# Mutational analysis of a nanobody designed against a conserved Parvibaculaceae protein

The target is a conserved protein from Parvibaculaceae.

Target sequence: MILPADLPYLRWVLLKLLASQGGGYWAADGSLARGLDAIGFGASMAQVRAGLFWLADVSAAEIKTAGENVSARLTQAGLDVVEGRQLVPGIKKPLHLDLEE

Starting nanobody, numbered sequentially along the chain: EVQLVESGGGLVQPGGSLRLSCAASGYPFSNLYMGWYRQAPGKGREFVAAITTRGITVYADSVKGRFTISRDNSKNTVYLQMNSLRAEDTAVYYCAALGRDDASNVYWGQGTQVTVSS

Predicted starting complex, target first:
């Protein structure tokens, strides 16, 4: 679980994970949680889902359900954030996770 | 602490309708993501519907087109309008909440029984 002050960083990392899987694909919240764990960003499932809902509310991601999972897909607006072409208040690129794929 | 109180459950015939309500307190309601889950006897808890703070809705495939989630921020209440009910919809329905700015835990209501009996 991460601190509330780190939620803006979680949102950016979620967008980055969506971008790295290809922008046209849906990713389940469980898959995103595993991706976060792999890079040492230990968010709870509740935090992952809240992050996805937050991103949907600003149109940076689309959401749907798939079975028991909430799934997300990157939008063009979300891609612009990840690639540094747009700033959205509430999304912050973490310096220590500024690694290239 | 978020507290959630469900109401509106009951017994209904197949094809009938029910409207569930969930009143929330203990957190600014306009900053809660709200949802409904259900649990049938002998089964795990199943996602039904959710609504974001800006009103974006998502539904389980099994209820899409029949159930509508909505919210009234002036009454601190989320609703589930359930139409065209089937025996398979029989379950305890739980209200769930998630804080937008503090997603530390999912908060749960105590549940309300919905029974669809032919």
């Amino acid at each position: 679980m991460i601190l509330p002050a780190d939620l803006p960083y979680l949102r950016w990392v979620l967008l980055k994970l969506l971008a790295s899987q290809g922008g046209g694909y849906w990713a389940a919240d469980g898959s995103l949680a595993r991706g976060l764990d792999a890079i040492g960003f230990g968010a709870s499932m509740a935090q992952v889902r809240a992050g996805l809902f937050w991103l949907a509310d600003v149109s940076a991601a689309e959401i749907k359900t798939a079975g028991e999972n909430v799934s997300a897909r990157l939008t063009q607006a979300g891609l612009d954030v990840v690639e540094g072409r747009q700033l959205v208040p509430g999304i912050k690129k973490p310096l220590h996770l500024d690694l290239e794929e | 602490e978020v507290q959630l109180v469900e109401s509106g459950g009951g017994l209904v015939q197949p094809g009938g309708s029910l409207r569930l309500s969930c009143a929330a307190s203990g957190y600014p309601f306009s900053n809660l993501y709200m949802g409904w889950y259900r649990q049938a006897p002998g089964k795990g808890r199943e996602f039904v519907a959710a609504i974001t703070t800006r009103g974006i809705t998502v539904y389980a495939d099994s209820v899409k087109g029949r159930f509508t989630i909505s919210r009234d921020n002036s009454k601190n209440t989320v609703y589930l309008q359930m139409n065209s009910l089937r025996a398979e919809d029989t379950a305890v329905y739980y209200c769930a909440a998630l804080g937008r700015d503090d997603a530390s835990n999912v908060y749960w209501g105590q549940g309300t029984q919905v029974t669809v009996s032919s």

All structures and binding outcomes described here are computational predictions, not measurements.

## 1. A103P

The predicted interface of A103P is likely better than that of its parent, the starting nanobody. In the binder's CDR3, Ala103 rests only against target Gln47. Proline keeps that contact, reaches target Leu7 and Ala50, and forms a main-chain hydrogen bond with Gln47. Its ring plausibly supplies more nonpolar surface while steadying the loop. A103P is carried forward as the new parent.

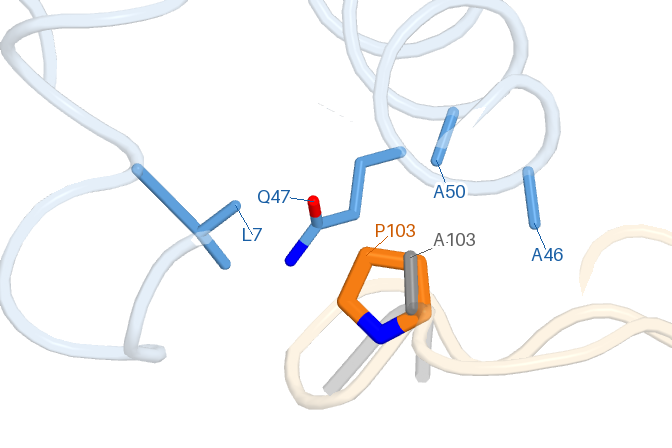
A103P, with the old side chain in gray, the new one in orange, and target Leu7, Ala46, Gln47 and Ala50 in blue. Dashes in these pictures mark polar contacts in a single prediction; the text goes by what most predictions agree on, which may be fewer bonds.

## 2. Y33F+R100V

Set against the parent, Y33F+R100V is predicted to bind far more weakly. Tyr33 in CDR1 lies against target Ala50 and Phe53 and hydrogen-bonds to the Trp54 backbone. Phenylalanine preserves the packing but lacks the hydroxyl for that bond. In CDR3, Arg100 leans on target Trp54, whereas the shorter valine only grazes Leu7, Arg11 and Trp54. Either loss could be responsible, and a new contact between binder Ala50 and target Phe53 does not compensate.

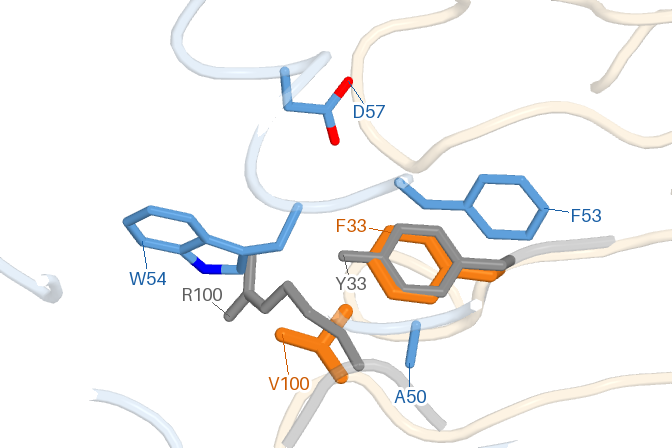
Y33F+R100V beside target Ala50, Phe53, Trp54 and Asp57.

## 3. Y33E

Y33E yields a binder expected to grip the target far less firmly than the parent. The variant cannot be placed reliably, so its contacts are unknown. This single mutation does show that binder Tyr33 matters, probably because its ring covers a nonpolar patch at target Ala50 and Phe53 where a carboxylate would be costly to bury.

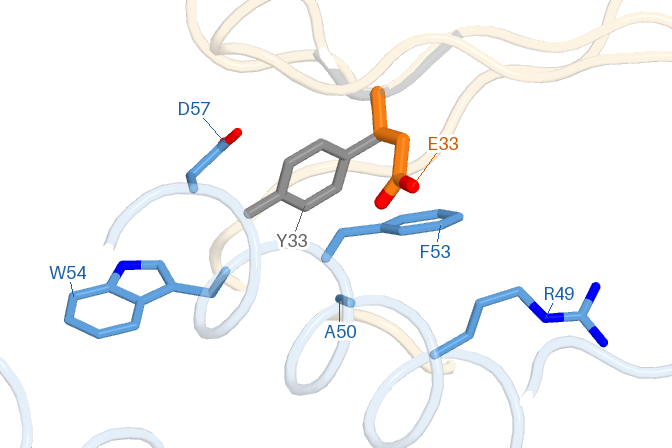
Y33E laid onto the parent's pose, with target Ala50, Phe53, Trp54 and Asp57.

## 4. R54G+R100P

R54G+R100P amounts to a large downgrade in predicted binding. In the parent, Arg54 of CDR2 lies against target Asp57 and hydrogen-bonds to its backbone, while binder Arg100 covers target Trp54. The variant loses both long side chains and has no dependable binding geometry. Proline may also distort CDR3, but this round cannot separate the two mutations.

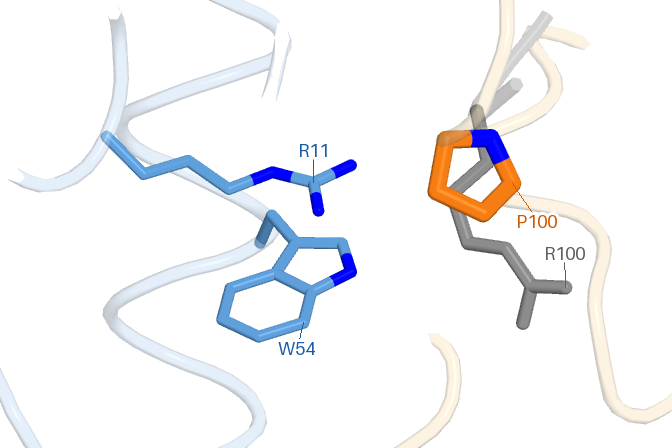
R100P beside target Arg11 and Trp54.

## 5. N31S+I56R

The prediction flags N31S+I56R as probably much looser than the parent. Asn31 in CDR1 has no persistent contact with the target, whereas Ile56 in CDR2 meets target Ile63. Placing a long, charged arginine at that hydrophobic contact is the likelier cause, although the variant's pose is uncertain and an effect of binder Ser31 cannot be excluded.

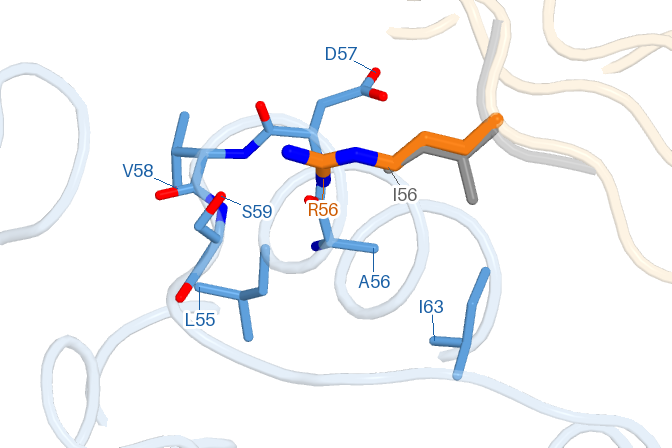
I56R superimposed on the parent's pose, near target Ala56, Asp57 and Ile63.

## 6. L98V+S104T

With L98V+S104T, the computed interface is likely far worse than the parent's. Both positions are in CDR3: Leu98 nestles against target helix residues Ala46, Arg49 and Ala50, and Ser104 only brushes target Met1, Ser44 and Ala46. No trustworthy complex emerges. Valine, shorter and branched nearer the backbone, may fit the helix poorly, though the threonine could contribute too.

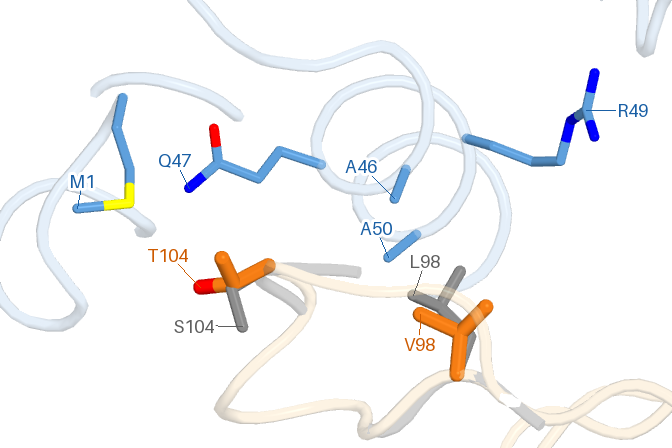
L98V+S104T with target Met1, Ala46, Gln47, Arg49 and Ala50.

## 7. T52V

Relative to the parent, T52V is far weaker in modelled binding. Thr52 in CDR2 contacts target Phe53 and Asp57 and hydrogen-bonds to the latter. Valine is almost the same size, with a methyl replacing the hydroxyl, yet the variant finds no convincing position on the target. This suggests that the polar bond to Asp57 is what makes threonine valuable.

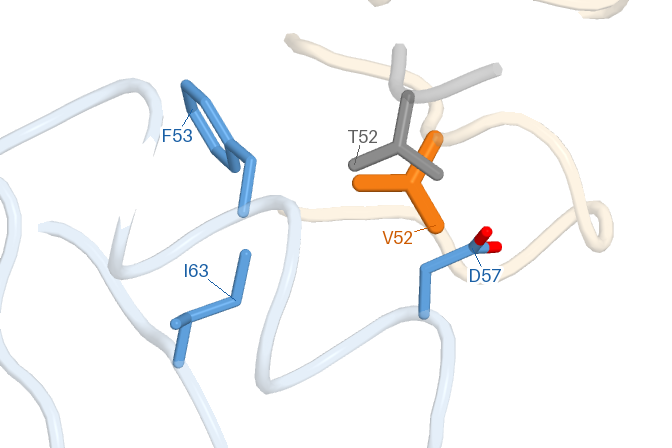
T52V beside target Phe53, Asp57 and Ile63.

## 8. T52P

T52P gives a binder predicted to hold the target much less firmly than the parent does. Its placement is again unresolved. Like valine, proline cannot replace the hydrogen bond from binder Thr52 to target Asp57, and it may additionally strain the CDR2 backbone.

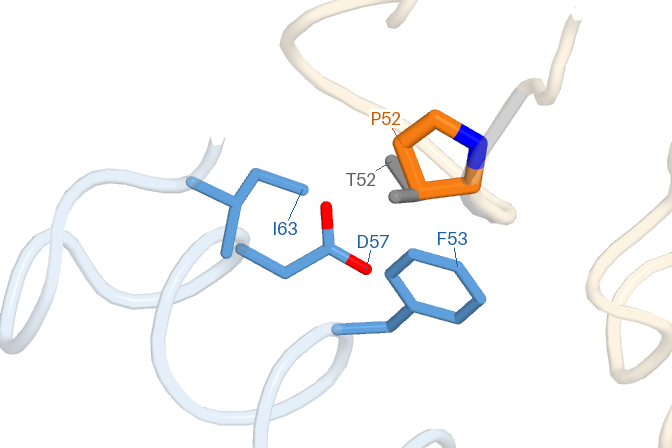
T52P laid onto the parent's pose, with target Phe53, Asp57 and Ile63.

## 9. I56V+L98F

I56V+L98F can be read as a major downgrade to computed binding. It trims binder Ile56, which touches target Ile63, and enlarges binder Leu98, which sits against target Ala46, Arg49 and Ala50. Both replacements remain hydrophobic, so shape appears to matter at one or both sites, but the modelled complex is too uncertain to show which.

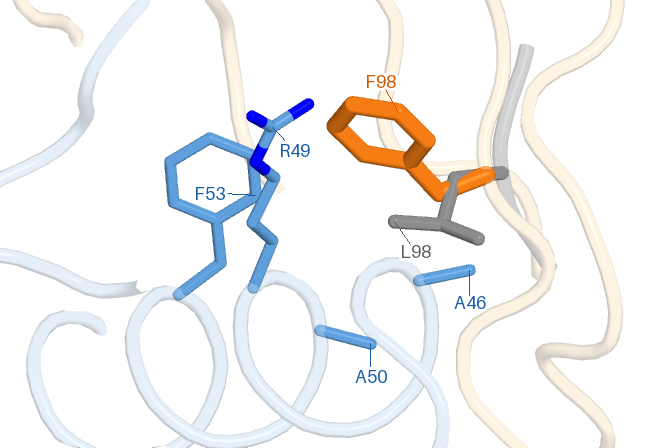
L98F beside target Ala46, Arg49, Ala50 and Phe53.

## 10. Y33N+D101Y

Y33N+D101Y registers as probably far looser than the parent in the prediction. Asp101 in CDR3 only skims target Pro4 and Leu7, whereas binder Tyr33 provides both aromatic packing and a bond to the target's Trp54 backbone. Asparagine is probably too short to do both. No reliable pose confirms this, and binder Tyr101 may share the responsibility. The parent still carries only A103P.

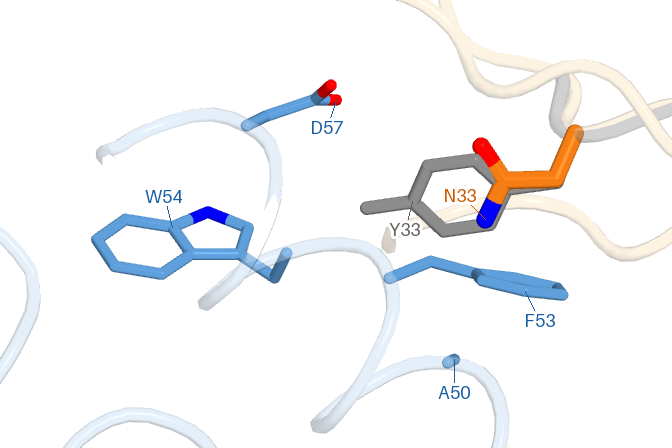
Y33N overlaid on the parent's pose, with target Ala50, Phe53, Trp54 and Asp57.

## 11. V58I+G99S

The modelled interface of V58I+G99S is likely better than the parent's. In CDR2, Val58 contacts target Ile63 and Thr65, while the larger isoleucine contacts Phe53, Ile63 and Lys64, spanning the target's helix and strand. In CDR3, Ser99 lightly touches target Ala50, where glycine had no steady contact. Binder Pro103 loses its main-chain bond to target Gln47. Fuller hydrophobic packing is a plausible explanation, as is a less flexible CDR3, and neither mutation is isolated. Both join A103P in the parent.

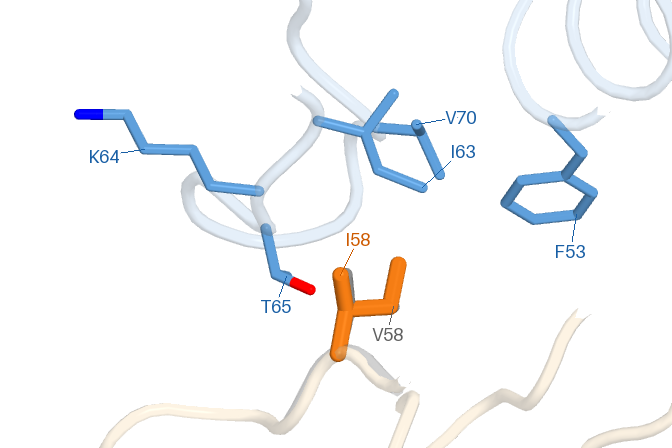
V58I among target Phe53, Ile63, Lys64, Thr65 and Val70.

## 12. I56L+S99K

Compared with this new parent, I56L+S99K is predicted to be weaker. Binder Leu56 keeps the contact with target Ala56 but loses Ile63, and binder Lys99, like serine, scarcely reaches target Ala50. Binder Ile58 also loses target Lys64. In exchange, framework Phe47 gains a main-chain bond with target Gly67, and binder Ala50 meets target Phe53. These mixed changes do not clearly explain the result, although lysine adds a charge with no evident partner. The pair is not retained.

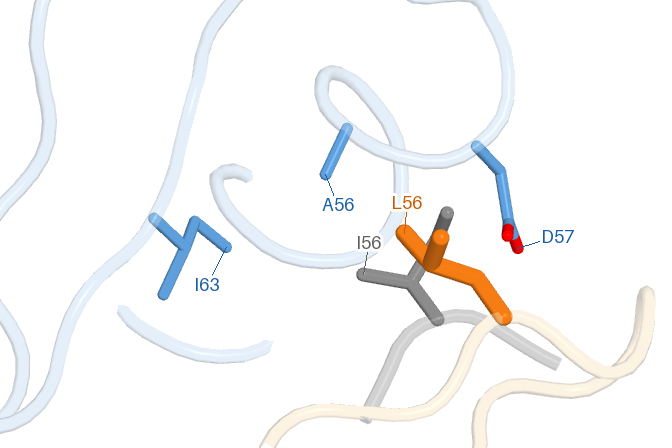
I56L beside target Ala56, Asp57 and Ile63.

## 13. T52V+R100S

T52V+R100S produces a binder whose computed grip is far less firm than the parent's. The mutations remove the hydroxyl that bonds to target Asp57 and the long side chain that covers target Trp54, leaving no well-defined complex. Because T52V alone is very damaging in round 7, this result says little about R100S itself.

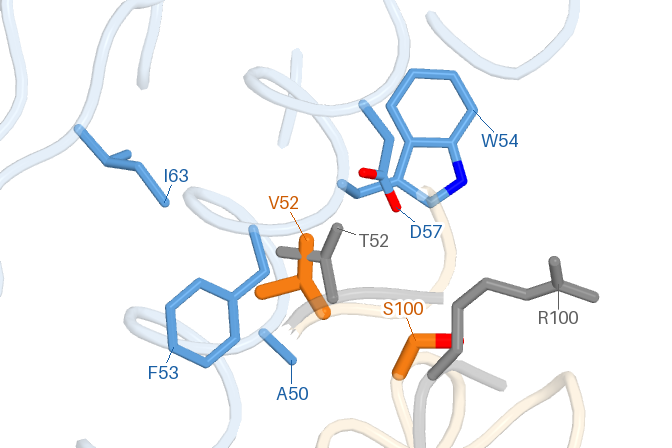
T52V+R100S laid onto the parent's pose, with target Phe53, Trp54 and Asp57.

## 14. R54G+I56L

R54G+I56L can be regarded as an upgrade to predicted binding. Where binder Arg54 rested against target Asp57, Gly54 hydrogen-bonds to that residue through its own backbone. As in round 12, binder Leu56 keeps only target Ala56, binder Ile58 loses target Lys64, and framework Phe47 bonds to the target's Gly67 backbone. Here Phe47 also gains contacts with target Glu68 and Val70.

Glycine may let CDR2 turn more comfortably around Asp57. Each mutation has appeared in a losing pair, which casts suspicion on the former partners, R100P and S99K, but neither R54G nor I56L is tested alone. Both are carried forward.

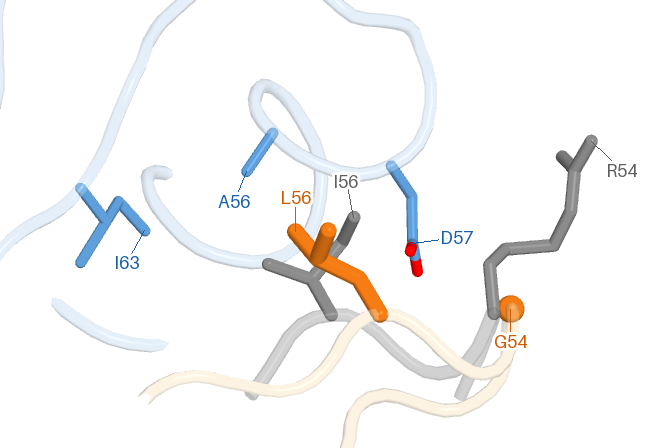
R54G+I56L with target Ala56, Asp57 and Ile63.

## 15. L98F

The calculation marks L98F as probably much looser than the parent. Binder Leu98 contacts target Ala46, Arg49, Ala50 and Phe53, and phenylalanine keeps all but Ala46. The losses extend to the framework, where Tyr37 no longer hydrogen-bonds to target Arg49 and Phe47 parts from target Glu68 and Val70. The bulkier ring seems to disturb how the nanobody sits, which may also account for round 9. Leucine stays.

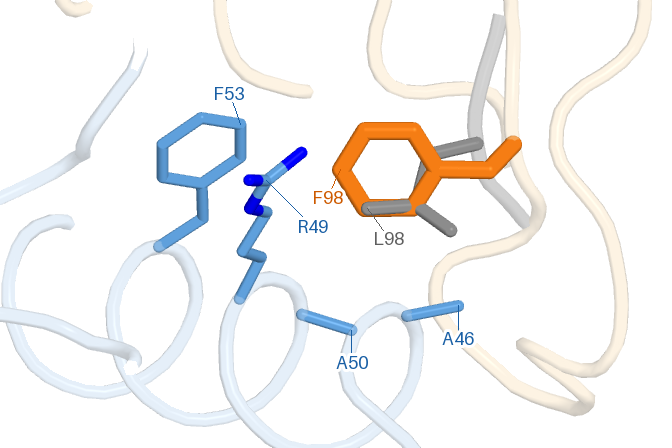
L98F against target Ala46, Arg49, Ala50 and Phe53.

## 16. I58D

For I58D, the predicted interface is likely far poorer than the parent's. Binder Ile58 lies against target Phe53 and Ile63, and the aspartate variant cannot be positioned with confidence. A short, charged side chain presumably sacrifices that packing and is hard to strip of water between two hydrophobic neighbours. The parent is kept.

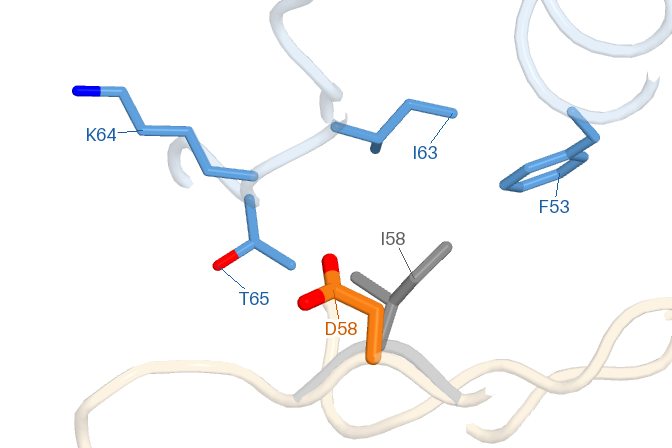
I58D superimposed on the parent's pose, with target Phe53, Ile63, Lys64 and Thr65.

## The resulting design and the target's preferences

The best design is that of round 14, which carries R54G+I56L+V58I+G99S+A103P. It is predicted to bind far better than the starting nanobody, and its interface is modelled with confidence.

Final sequence: EVQLVESGGGLVQPGGSLRLSCAASGYPFSNLYMGWYRQAPGKGREFVAAITTGGLTIYADSVKGRFTISRDNSKNTVYLQMNSLRAEDTAVYYCAALSRDDPSNVYWGQGTQVTVSS

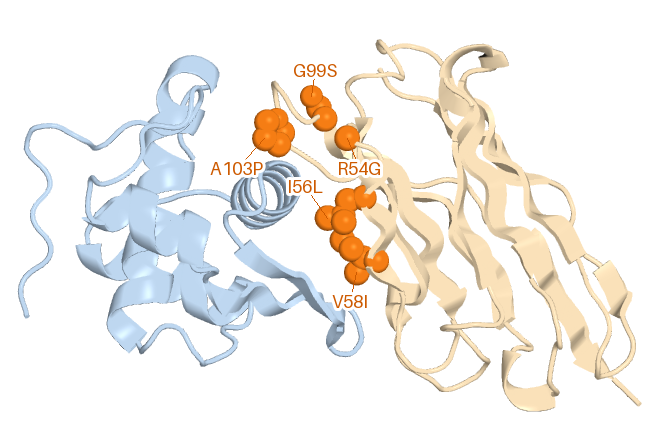
The whole final complex, with the target in pale blue, the binder in pale orange and the side chains that differ from the start as orange spheres.

The predictions favor a binder that covers the target's helical face, from Ala46 to Asp57, with closely fitted nonpolar side chains. On the binder, this means tyrosine at 33, leucine rather than phenylalanine at 98, proline at 103, and an aliphatic residue such as isoleucine at 58 to bridge target Phe53 and Ile63. Binder Arg100 is worth keeping against target Trp54, although it is only ever changed alongside another residue.

Polar contacts appear to secure this packing. Binder Tyr33 bonds to the target's Trp54 backbone, and binder Thr52 and the Gly54 backbone bond to target Asp57, with Gly54 favored in combination with Leu56. The framework takes part as well: Tyr37 bonds to target Arg49, Arg45 forms a salt bridge with target Glu68, and Phe47 engages target Thr65, Gly67, Glu68 and Val70.

The predictions argue most clearly against acidic residues at binder positions 33 and 58, loss of the hydroxyl at 52, and aromatic bulk at 98. Evidence from paired mutations adds more tentative warnings against positive charge at 56 or 99 and proline at 100.